Side-chain swaps in a minibinder against an SGNH esterase

The target is an SGNH hydrolase-type esterase domain-containing protein from Bacteroidota, possibly a single domain of it. Its site comprises a beta strand and the surrounding helices and loops. All structures and outcomes here were predicted by a model, and none was measured.

Target sequence: MLVRFREDVINLKPKAVVILAGTNDIAENTGSYDPDFTFGNITSMVKLAQANNIKVVLASVLPASAFRWRTSVQDVPNKIMQLNERLKNYAREQKLVYLDYHSALKNDQNGLSEDMAPDGVHPTPAAYKIMASLAQEALRKVLK

Starting binder sequence: MKRVRFQVLDDDGDPEIELAFEVDDGVHVVFVTEDFVLVVRDESVELRLPNGKRRVYPFDEDGDLDITVGRAEAVQ

Co-folded model of the target and the binder:
């Protein structure tokens, strides 16, 4: 993700970039989860975009109760919540627009809510509408 | 108004990675995720995959676009 950020974002010179990252790291798809390494990569992308006059929307990691393809990963709701708390604080400190999918879609156990994903994994059409509205609002804020 | 829904399907045909957004006309925006990049332009969305593959999907007449790709396609 960071390796291709120049080609996929910087060189395209978009008005804004929306950064959605962290799920694969927490799911250990590319190795053991290191929260500091993951957070550092995300903030490095933010800094690179800002240095090139690209507006940044930072998105939260979606809530999940577990990962079906990697059931050995434990404590998934808390790992997601902890990363999202760091991202939210970073966005506040850096005055970034924060796109908070997690708060909008989570249940009381910090997994994906039953109304949004009856199987706990796959969002419904209603969840997609919520996500679309949040993204639209975030983009309007950052482009003011 | 442009509306995009993007899904990556697992081996069972269920969505794993889902992204939905609405963008005002005339806005050039890039969505960067861990598995793909969506480059949003006036007439189309370009999907860029980790393996270097790129695909262009036009919006329909109402400004709507649904993109669905298989997991093998998205992560190879």
């Amino acid at each position: 993700m960071l390796v291709r950020f120049r080609e996929d974002v910087i060189n395209l010179k978009p008005k804004a970039v929306v950064i959605l990252a962290g799920t694969n790291d927490i799911a250990e798809n590319t190795g053991s989860y290191d929260p500091d390494f993951t957070f550092g990569n995300i903030t490095s992308m933010v800094k690179l975009a800002q240095a090139n006059n690209i507006k940044v929307v930072l998105a939260s990691v979606l809530p999940a109760s577990a990962f079906r393809w990697r059931t050995s990963v434990q404590d998934v709701p808390n790992k997601i919540m902890q990363l999202n708390e760091r991202l939210k604080n970073y966005a506040r400190e850096q005055k970034l627009v924060y796109l908070d999918y997690h708060s909008a879609l989570k249940n009381d156990q910090n997994g994906l809510s039953e109304d949004m994903a009856p199987d706990g994994v796959h969002p419904t059409p209603a969840a997609y509408k919520i996500m679309a509205s949040l993204a639209q609002e975030a983009l309007r804020k950052v482009l003011k | 108004m442009k509306r995009v829904r993007f899904q990556v399907l697992d081996d069972d045909g269920d969505p794993e990675i889902e992204l939905a957004f609405e963008v005002d006309d005339g806005v050039h925006v890039v969505f960067v995720t861990e598995d793909f990049v969506l480059v949003v332009r006036d007439e189309s969305v370009e999907l860029r995959l980790p393996n270097g593959k790129r695909r262009v999907y036009p919006f329909d007449e109402d400004g709507d676009l649904d993109i669905t790709v298989g997991r093998a396609e998205a992560v190879q």

The third strand of this 76-residue binder paired, backbone to backbone, with the target strand from Ala16 to Leu20. Each variant was made from and compared with the template, meaning the best design up to that point.

The first variant, Asp14Asn + Val32Ile, improved predicted binding. Binder loop position 14 gave up a salt bridge to target Arg68 but stayed against His122. On the third strand, isoleucine kept the backbone pairing and traded target Val17 for Phe5, Val9 and Ile19. Fuller hydrophobic packing may have helped, though neither swap was tested alone. Both entered the template.

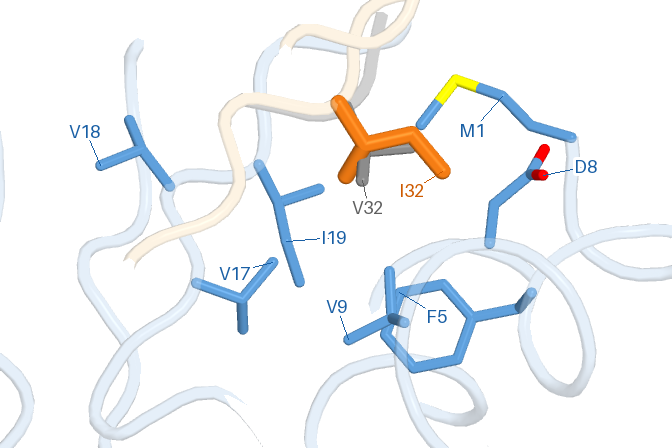
Val32Ile, with the old side chain in gray, the new in orange, and target residues including Phe5, Val9 and Ile19 in blue. These views use one predicted model apiece and draw its polar contacts as dashes; the description keeps to bonds found in a majority of the models.

Ile32Phe + Glu34Leu was much less likely to bind, by the model. The ring reached target Arg4, Asp8 and Met45 but left Ile19. In the following binder loop, leucine could not replace glutamate's hydrogen bonds to the backbone of target Gly22, Thr23 and Asn24. Either the bulk or the missing bonds could have been responsible.

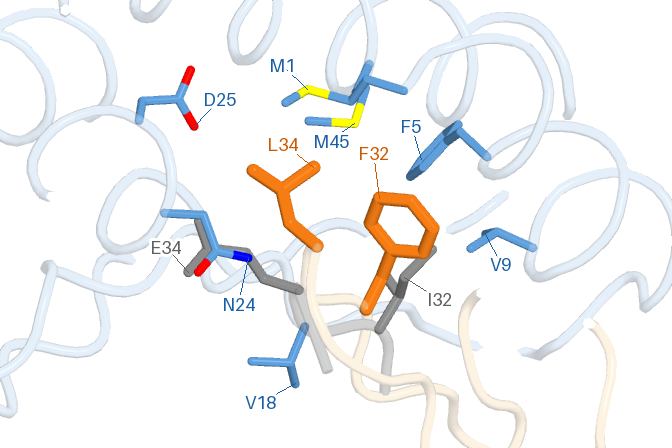
Ile32Phe + Glu34Leu near target Phe5, Val9, Asn24 and Met45.

Ile32Thr reduced predicted binding. Threonine still touched target Met1, Val9 and Ile19 but no longer Phe5. A smaller side chain bearing a hydroxyl probably suited this oily patch less well.

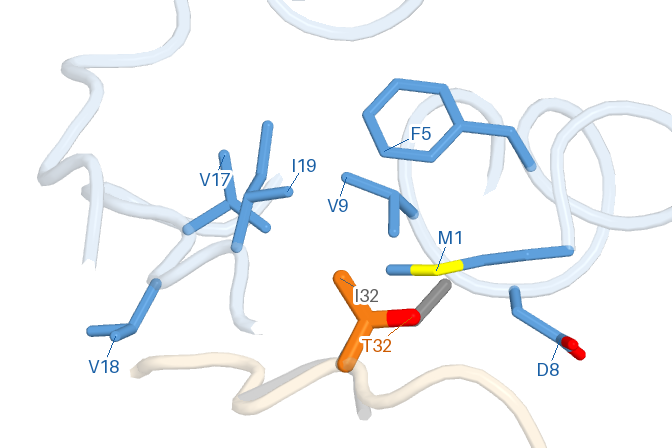
Ile32Thr among target Met1, Phe5, Val9 and Ile19.

With Leu19Ser, on the binder's second strand, predicted binding fell sharply. Leucine had only grazed target Tyr101, and serine only grazed Tyr128, so direct contacts explained little. Changes at neighbouring binder residues suggested that the strand had shifted.

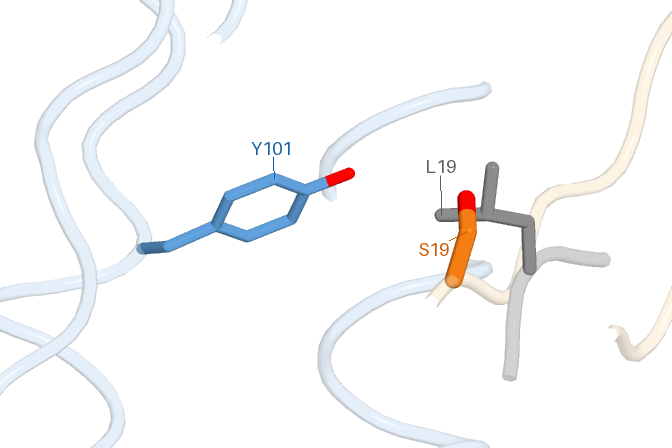
Leu19Ser beside target Tyr101.

Glu18Phe, on the same strand, made the design more likely to bind, by the model. Glutamate had rested against target Tyr128, whereas phenylalanine also reached Leu62, Leu105, Leu112, Pro123 and Met131. This largely hydrophobic pocket plausibly preferred a ring to a charge. The swap was carried forward.

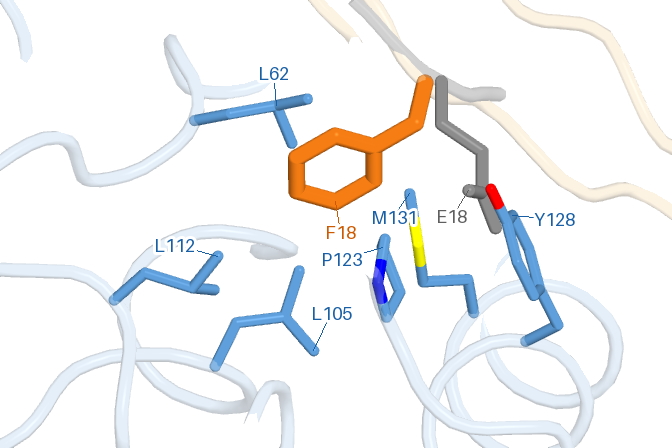
Glu18Phe among target Leu62, Leu105, Leu112, Tyr128 and Met131, with the old binder overlaid on the new pose.

Arg48Val + Leu49Gln, on the fifth strand, greatly reduced predicted binding. Arginine had formed a salt bridge with target Asp8 and a hydrogen bond to the Glu7 backbone, and valine made neither. Binder Arg54 also lost its bridge to target Glu7. Position 49 remained marginal, making the arginine's loss the likelier cause.

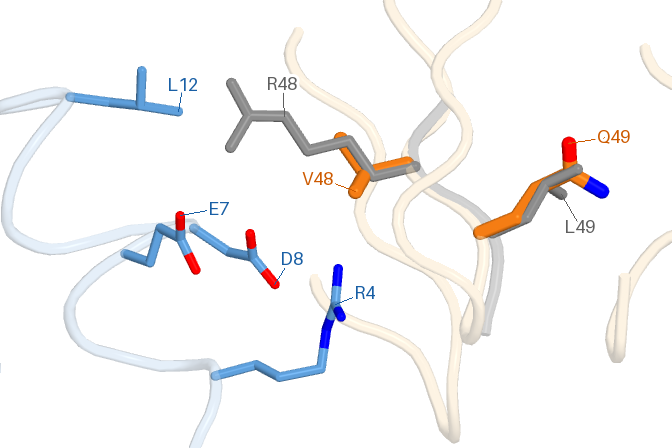
Arg48Val + Leu49Gln facing target Arg4, Glu7, Asp8 and Leu12.

For Pro15Arg + Glu16Lys, where a loop enters the second strand, the model found binding far less likely. Proline's packing against target Val121 and His122 disappeared, and lysine did not keep glutamate's contact with target Trp69. Removing the rigid proline may also have loosened the loop.

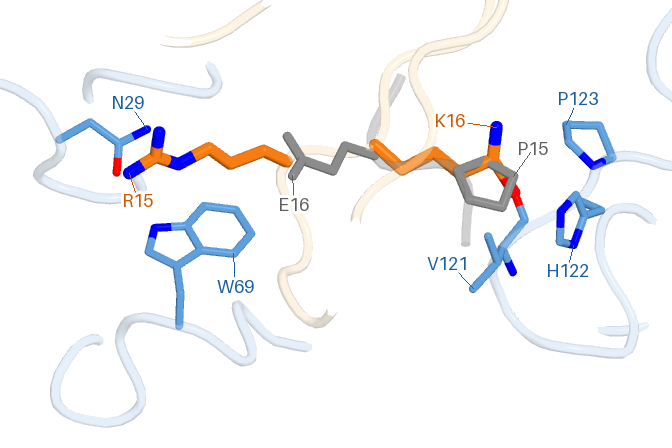
Pro15Arg + Glu16Lys near target Trp69, Val121 and His122, with the old binder overlaid on the new pose.

Ala20Ser left predicted binding much reduced. This second-strand alanine had lain against target Tyr128, with backbone hydrogen bonds to Tyr101 and Ala132. Serine merely brushed target Ala132 and Ala135, suggesting that even an added hydroxyl disturbed the close fit.

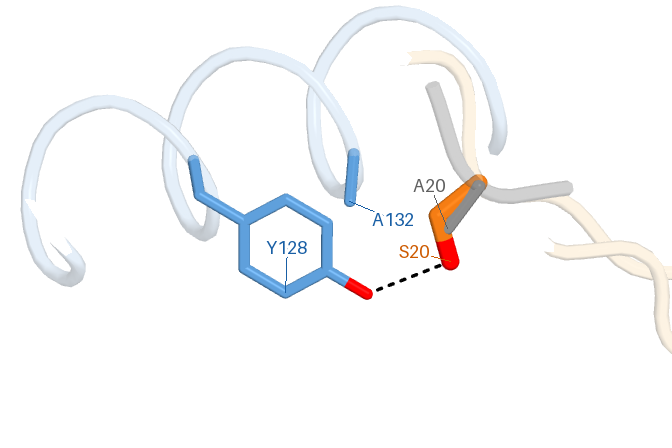
Ala20Ser beside target Tyr128 and Ala132, with the old binder overlaid on the new pose.

Predicted binding was essentially unchanged by the loop swaps Val27Glu + Glu34Asp. Binder position 27 still leaned on target Leu143, and aspartate preserved the hydrogen bonds to the backbone of target Gly22, Thr23 and Asn24. A shorter acid apparently sufficed, but the template stayed as it was.

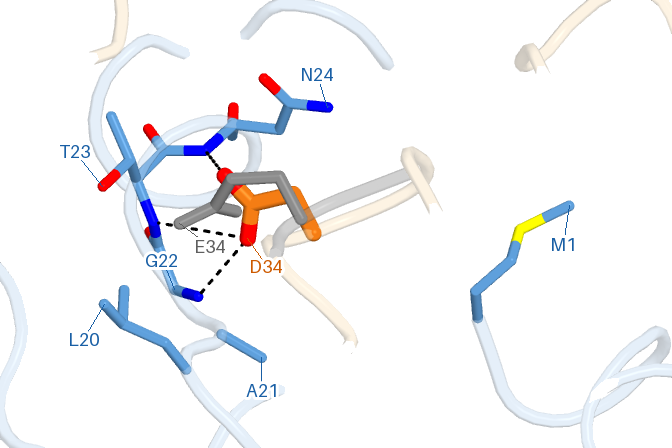
Glu34Asp beside target Gly22, Thr23 and Asn24.

Ala20Ser + Arg71Gln was far less likely to bind, by the model. Serine touched target Ala132 but again lacked alanine's backbone bonds, while the binder's helix lost the hydrogen bond from its Arg71 to target Asn24. Given its earlier result, serine alone could have accounted for the drop.

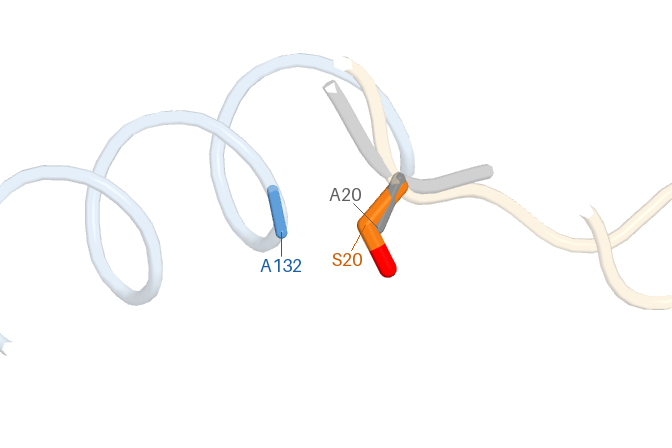
Ala20Ser beside target Ala132, with the old binder overlaid on the new pose.

Phe18Asn strongly reduced predicted binding. Asparagine stayed against target Pro123 and hydrogen-bonded to Tyr128, but lost the pocket's leucines and Met131. The new polar bond apparently did not compensate for placing a short amide in nonpolar surroundings.

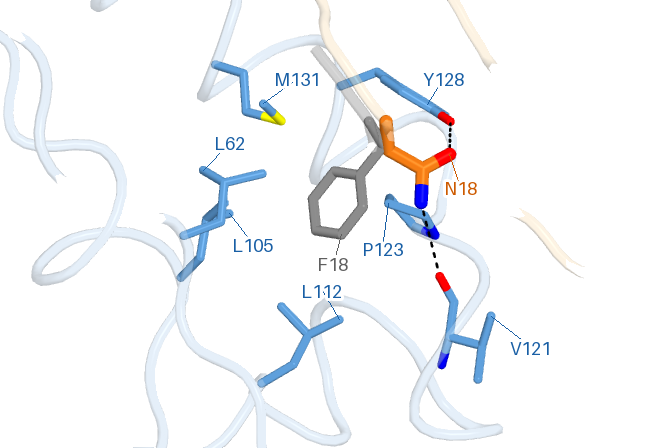
Phe18Asn among target Leu62, Leu112, Pro123, Tyr128 and Met131.

Pro15Arg + Phe21Leu brought a large fall in predicted binding. Arginine kept target Val121 but exchanged His122 for Pro123, while second-strand position 21 hardly met the target with either side chain. These modest changes did not explain the fall, although proline's removal was shared with an earlier setback.

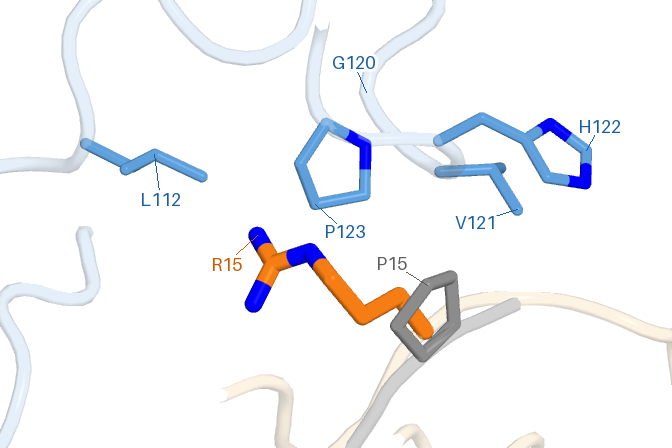
Pro15Arg near target Val121, His122 and Pro123.

His28Trp + Arg41Trp, on the third and fourth strands, made binding much less likely, by the model. Binder Trp28 retained the backbone bond to target Lys15 and added contact with Leu12, while position 41 lost only a faint touch on that leucine. The contacts offered no clear explanation.

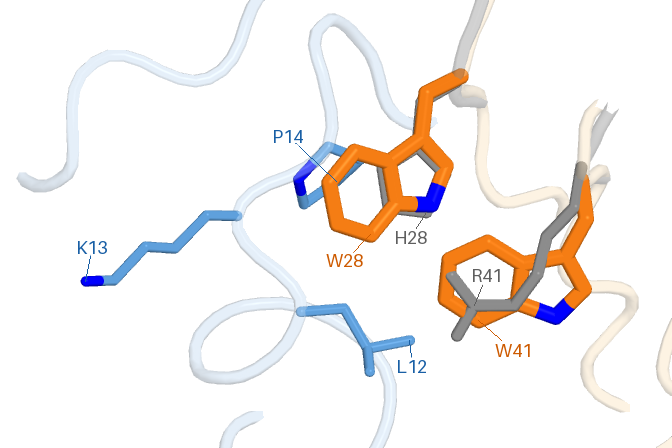
His28Trp + Arg41Trp near target Leu12, Lys13 and Pro14.

With Arg5Trp + Phe18Asn, predicted binding was greatly reduced. On the first strand, tryptophan lay against target Tyr128 as arginine had, but asparagine kept only a glancing contact with target Met131. The result resembled that of Phe18Asn alone and said little about the tryptophan.

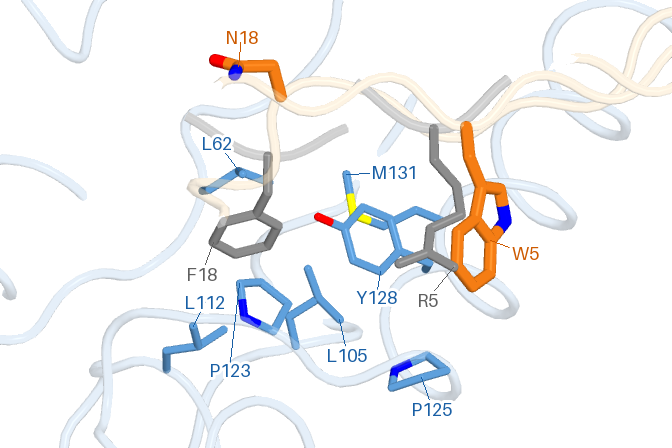
Arg5Trp + Phe18Asn around target Pro123, Tyr128 and Met131.

Phe18Val left predicted binding about the same, and phenylalanine was retained. Valine contacted only target Pro123, so filling the pocket was evidently not essential. Its nonpolar character may explain why it fared better than the similarly small asparagine.

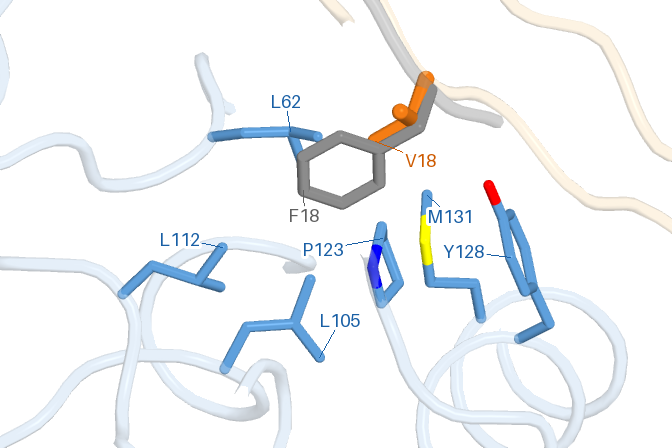
Phe18Val among target Leu62, Leu112, Pro123, Tyr128 and Met131.

Glu22Leu + Thr33Val improved predicted binding and became the template. On the second strand, leucine met target Ala132 and Gln136 just as glutamate had; on the third, valine skimmed target Leu20 like threonine before it. With partners unchanged, easier burial or steadier strands might explain the gain, which could not be assigned to either swap.

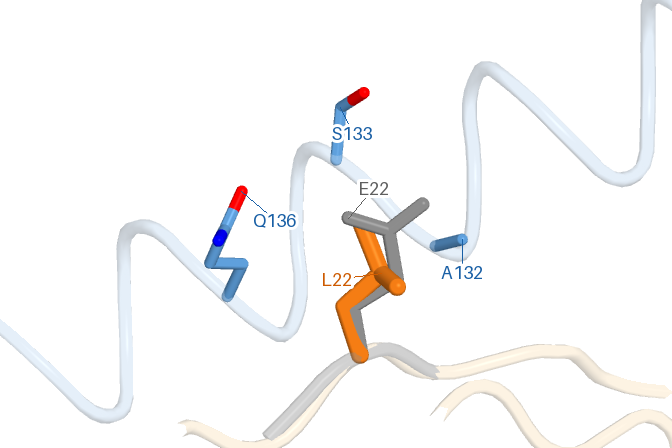
Glu22Leu beside target Ala132, Ser133 and Gln136.

Glu16Met + Phe18Gln was about as likely to bind as the template, by the model, and was not kept. Methionine maintained the contact with target Trp69. Glutamine touched target Pro123 and hydrogen-bonded to Tyr128, much as asparagine had, so contacts did not explain their different outcomes. Its extra length, the accompanying swap or the newer template might have mattered.

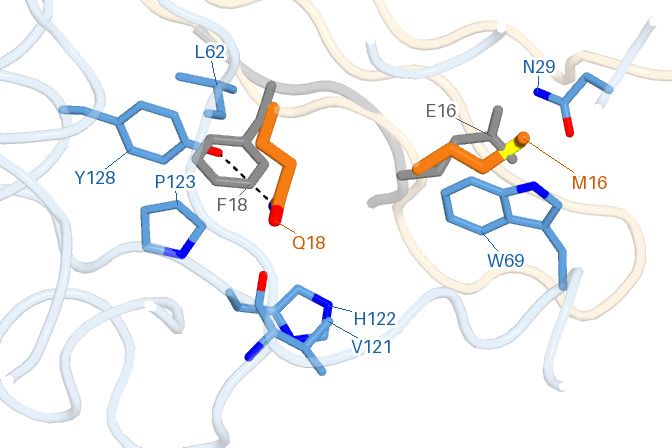
Glu16Met + Phe18Gln near target Trp69, Pro123 and Tyr128.

Glu16Tyr made no appreciable difference to predicted binding and was not adopted. Tyrosine kept target Trp69 and added Thr23, while binder Arg71 lost its hydrogen bond to target Asn24. Gains and losses may have cancelled.

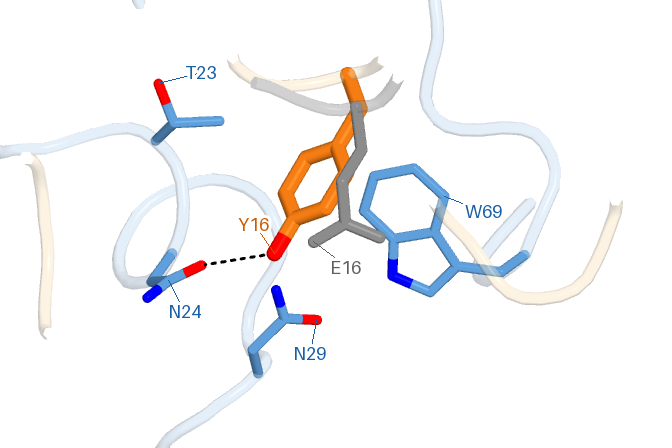
Glu16Tyr near target Thr23, Asn24 and Trp69.

The best design overall carried Asp14Asn + Glu18Phe + Glu22Leu + Val32Ile + Thr33Val. By the model, it was far more likely to bind than the starting design, and its interface was predicted with confidence.

Final binder sequence: MKRVRFQVLDDDGNPEIFLAFLVDDGVHVVFIVEDFVLVVRDESVELRLPNGKRRVYPFDEDGDLDITVGRAEAVQ

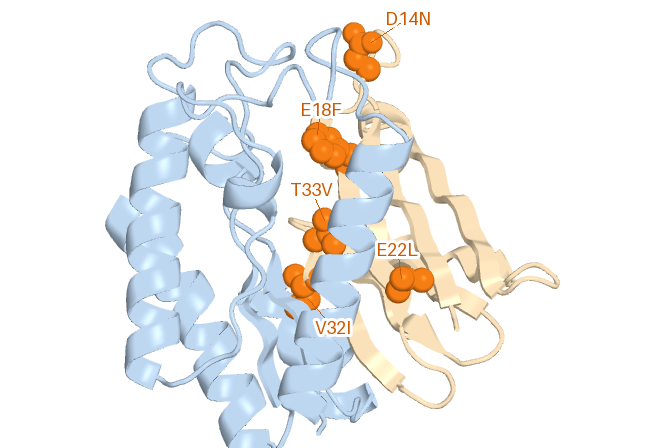
The final complex, with the target in pale blue, the binder in pale orange and side chains that differ from the start as orange spheres.

The predictions favored a binder whose residues 28, 30 and 32 paired with the target backbone from Lys15 to Leu20, with hydrophobic packing alongside. At binder position 32, isoleucine suited the patch around target Val9 better than threonine. At 18, phenylalanine or valine suited the pocket by target Pro123 and Tyr128; glutamine was tolerated in one pairing, while glutamate and especially asparagine were disfavored. Leucine at 19 and alanine at 20 were strongly preferred to serine, and the nonpolar pair of binder Leu22 and Val33 was favored jointly.

Around that core, evidence from paired swaps favored keeping an acid at binder position 34 for the backbone of target Gly22 to Asn24, arginine at 48 for target Glu7 and Asp8, and proline at 15. Position 16 accepted glutamate, methionine or tyrosine against target Trp69. The predictions argued against stripping the polar anchors, putting short polar side chains at 18 to 20, or assuming that added bulk and more contacts would make a better design.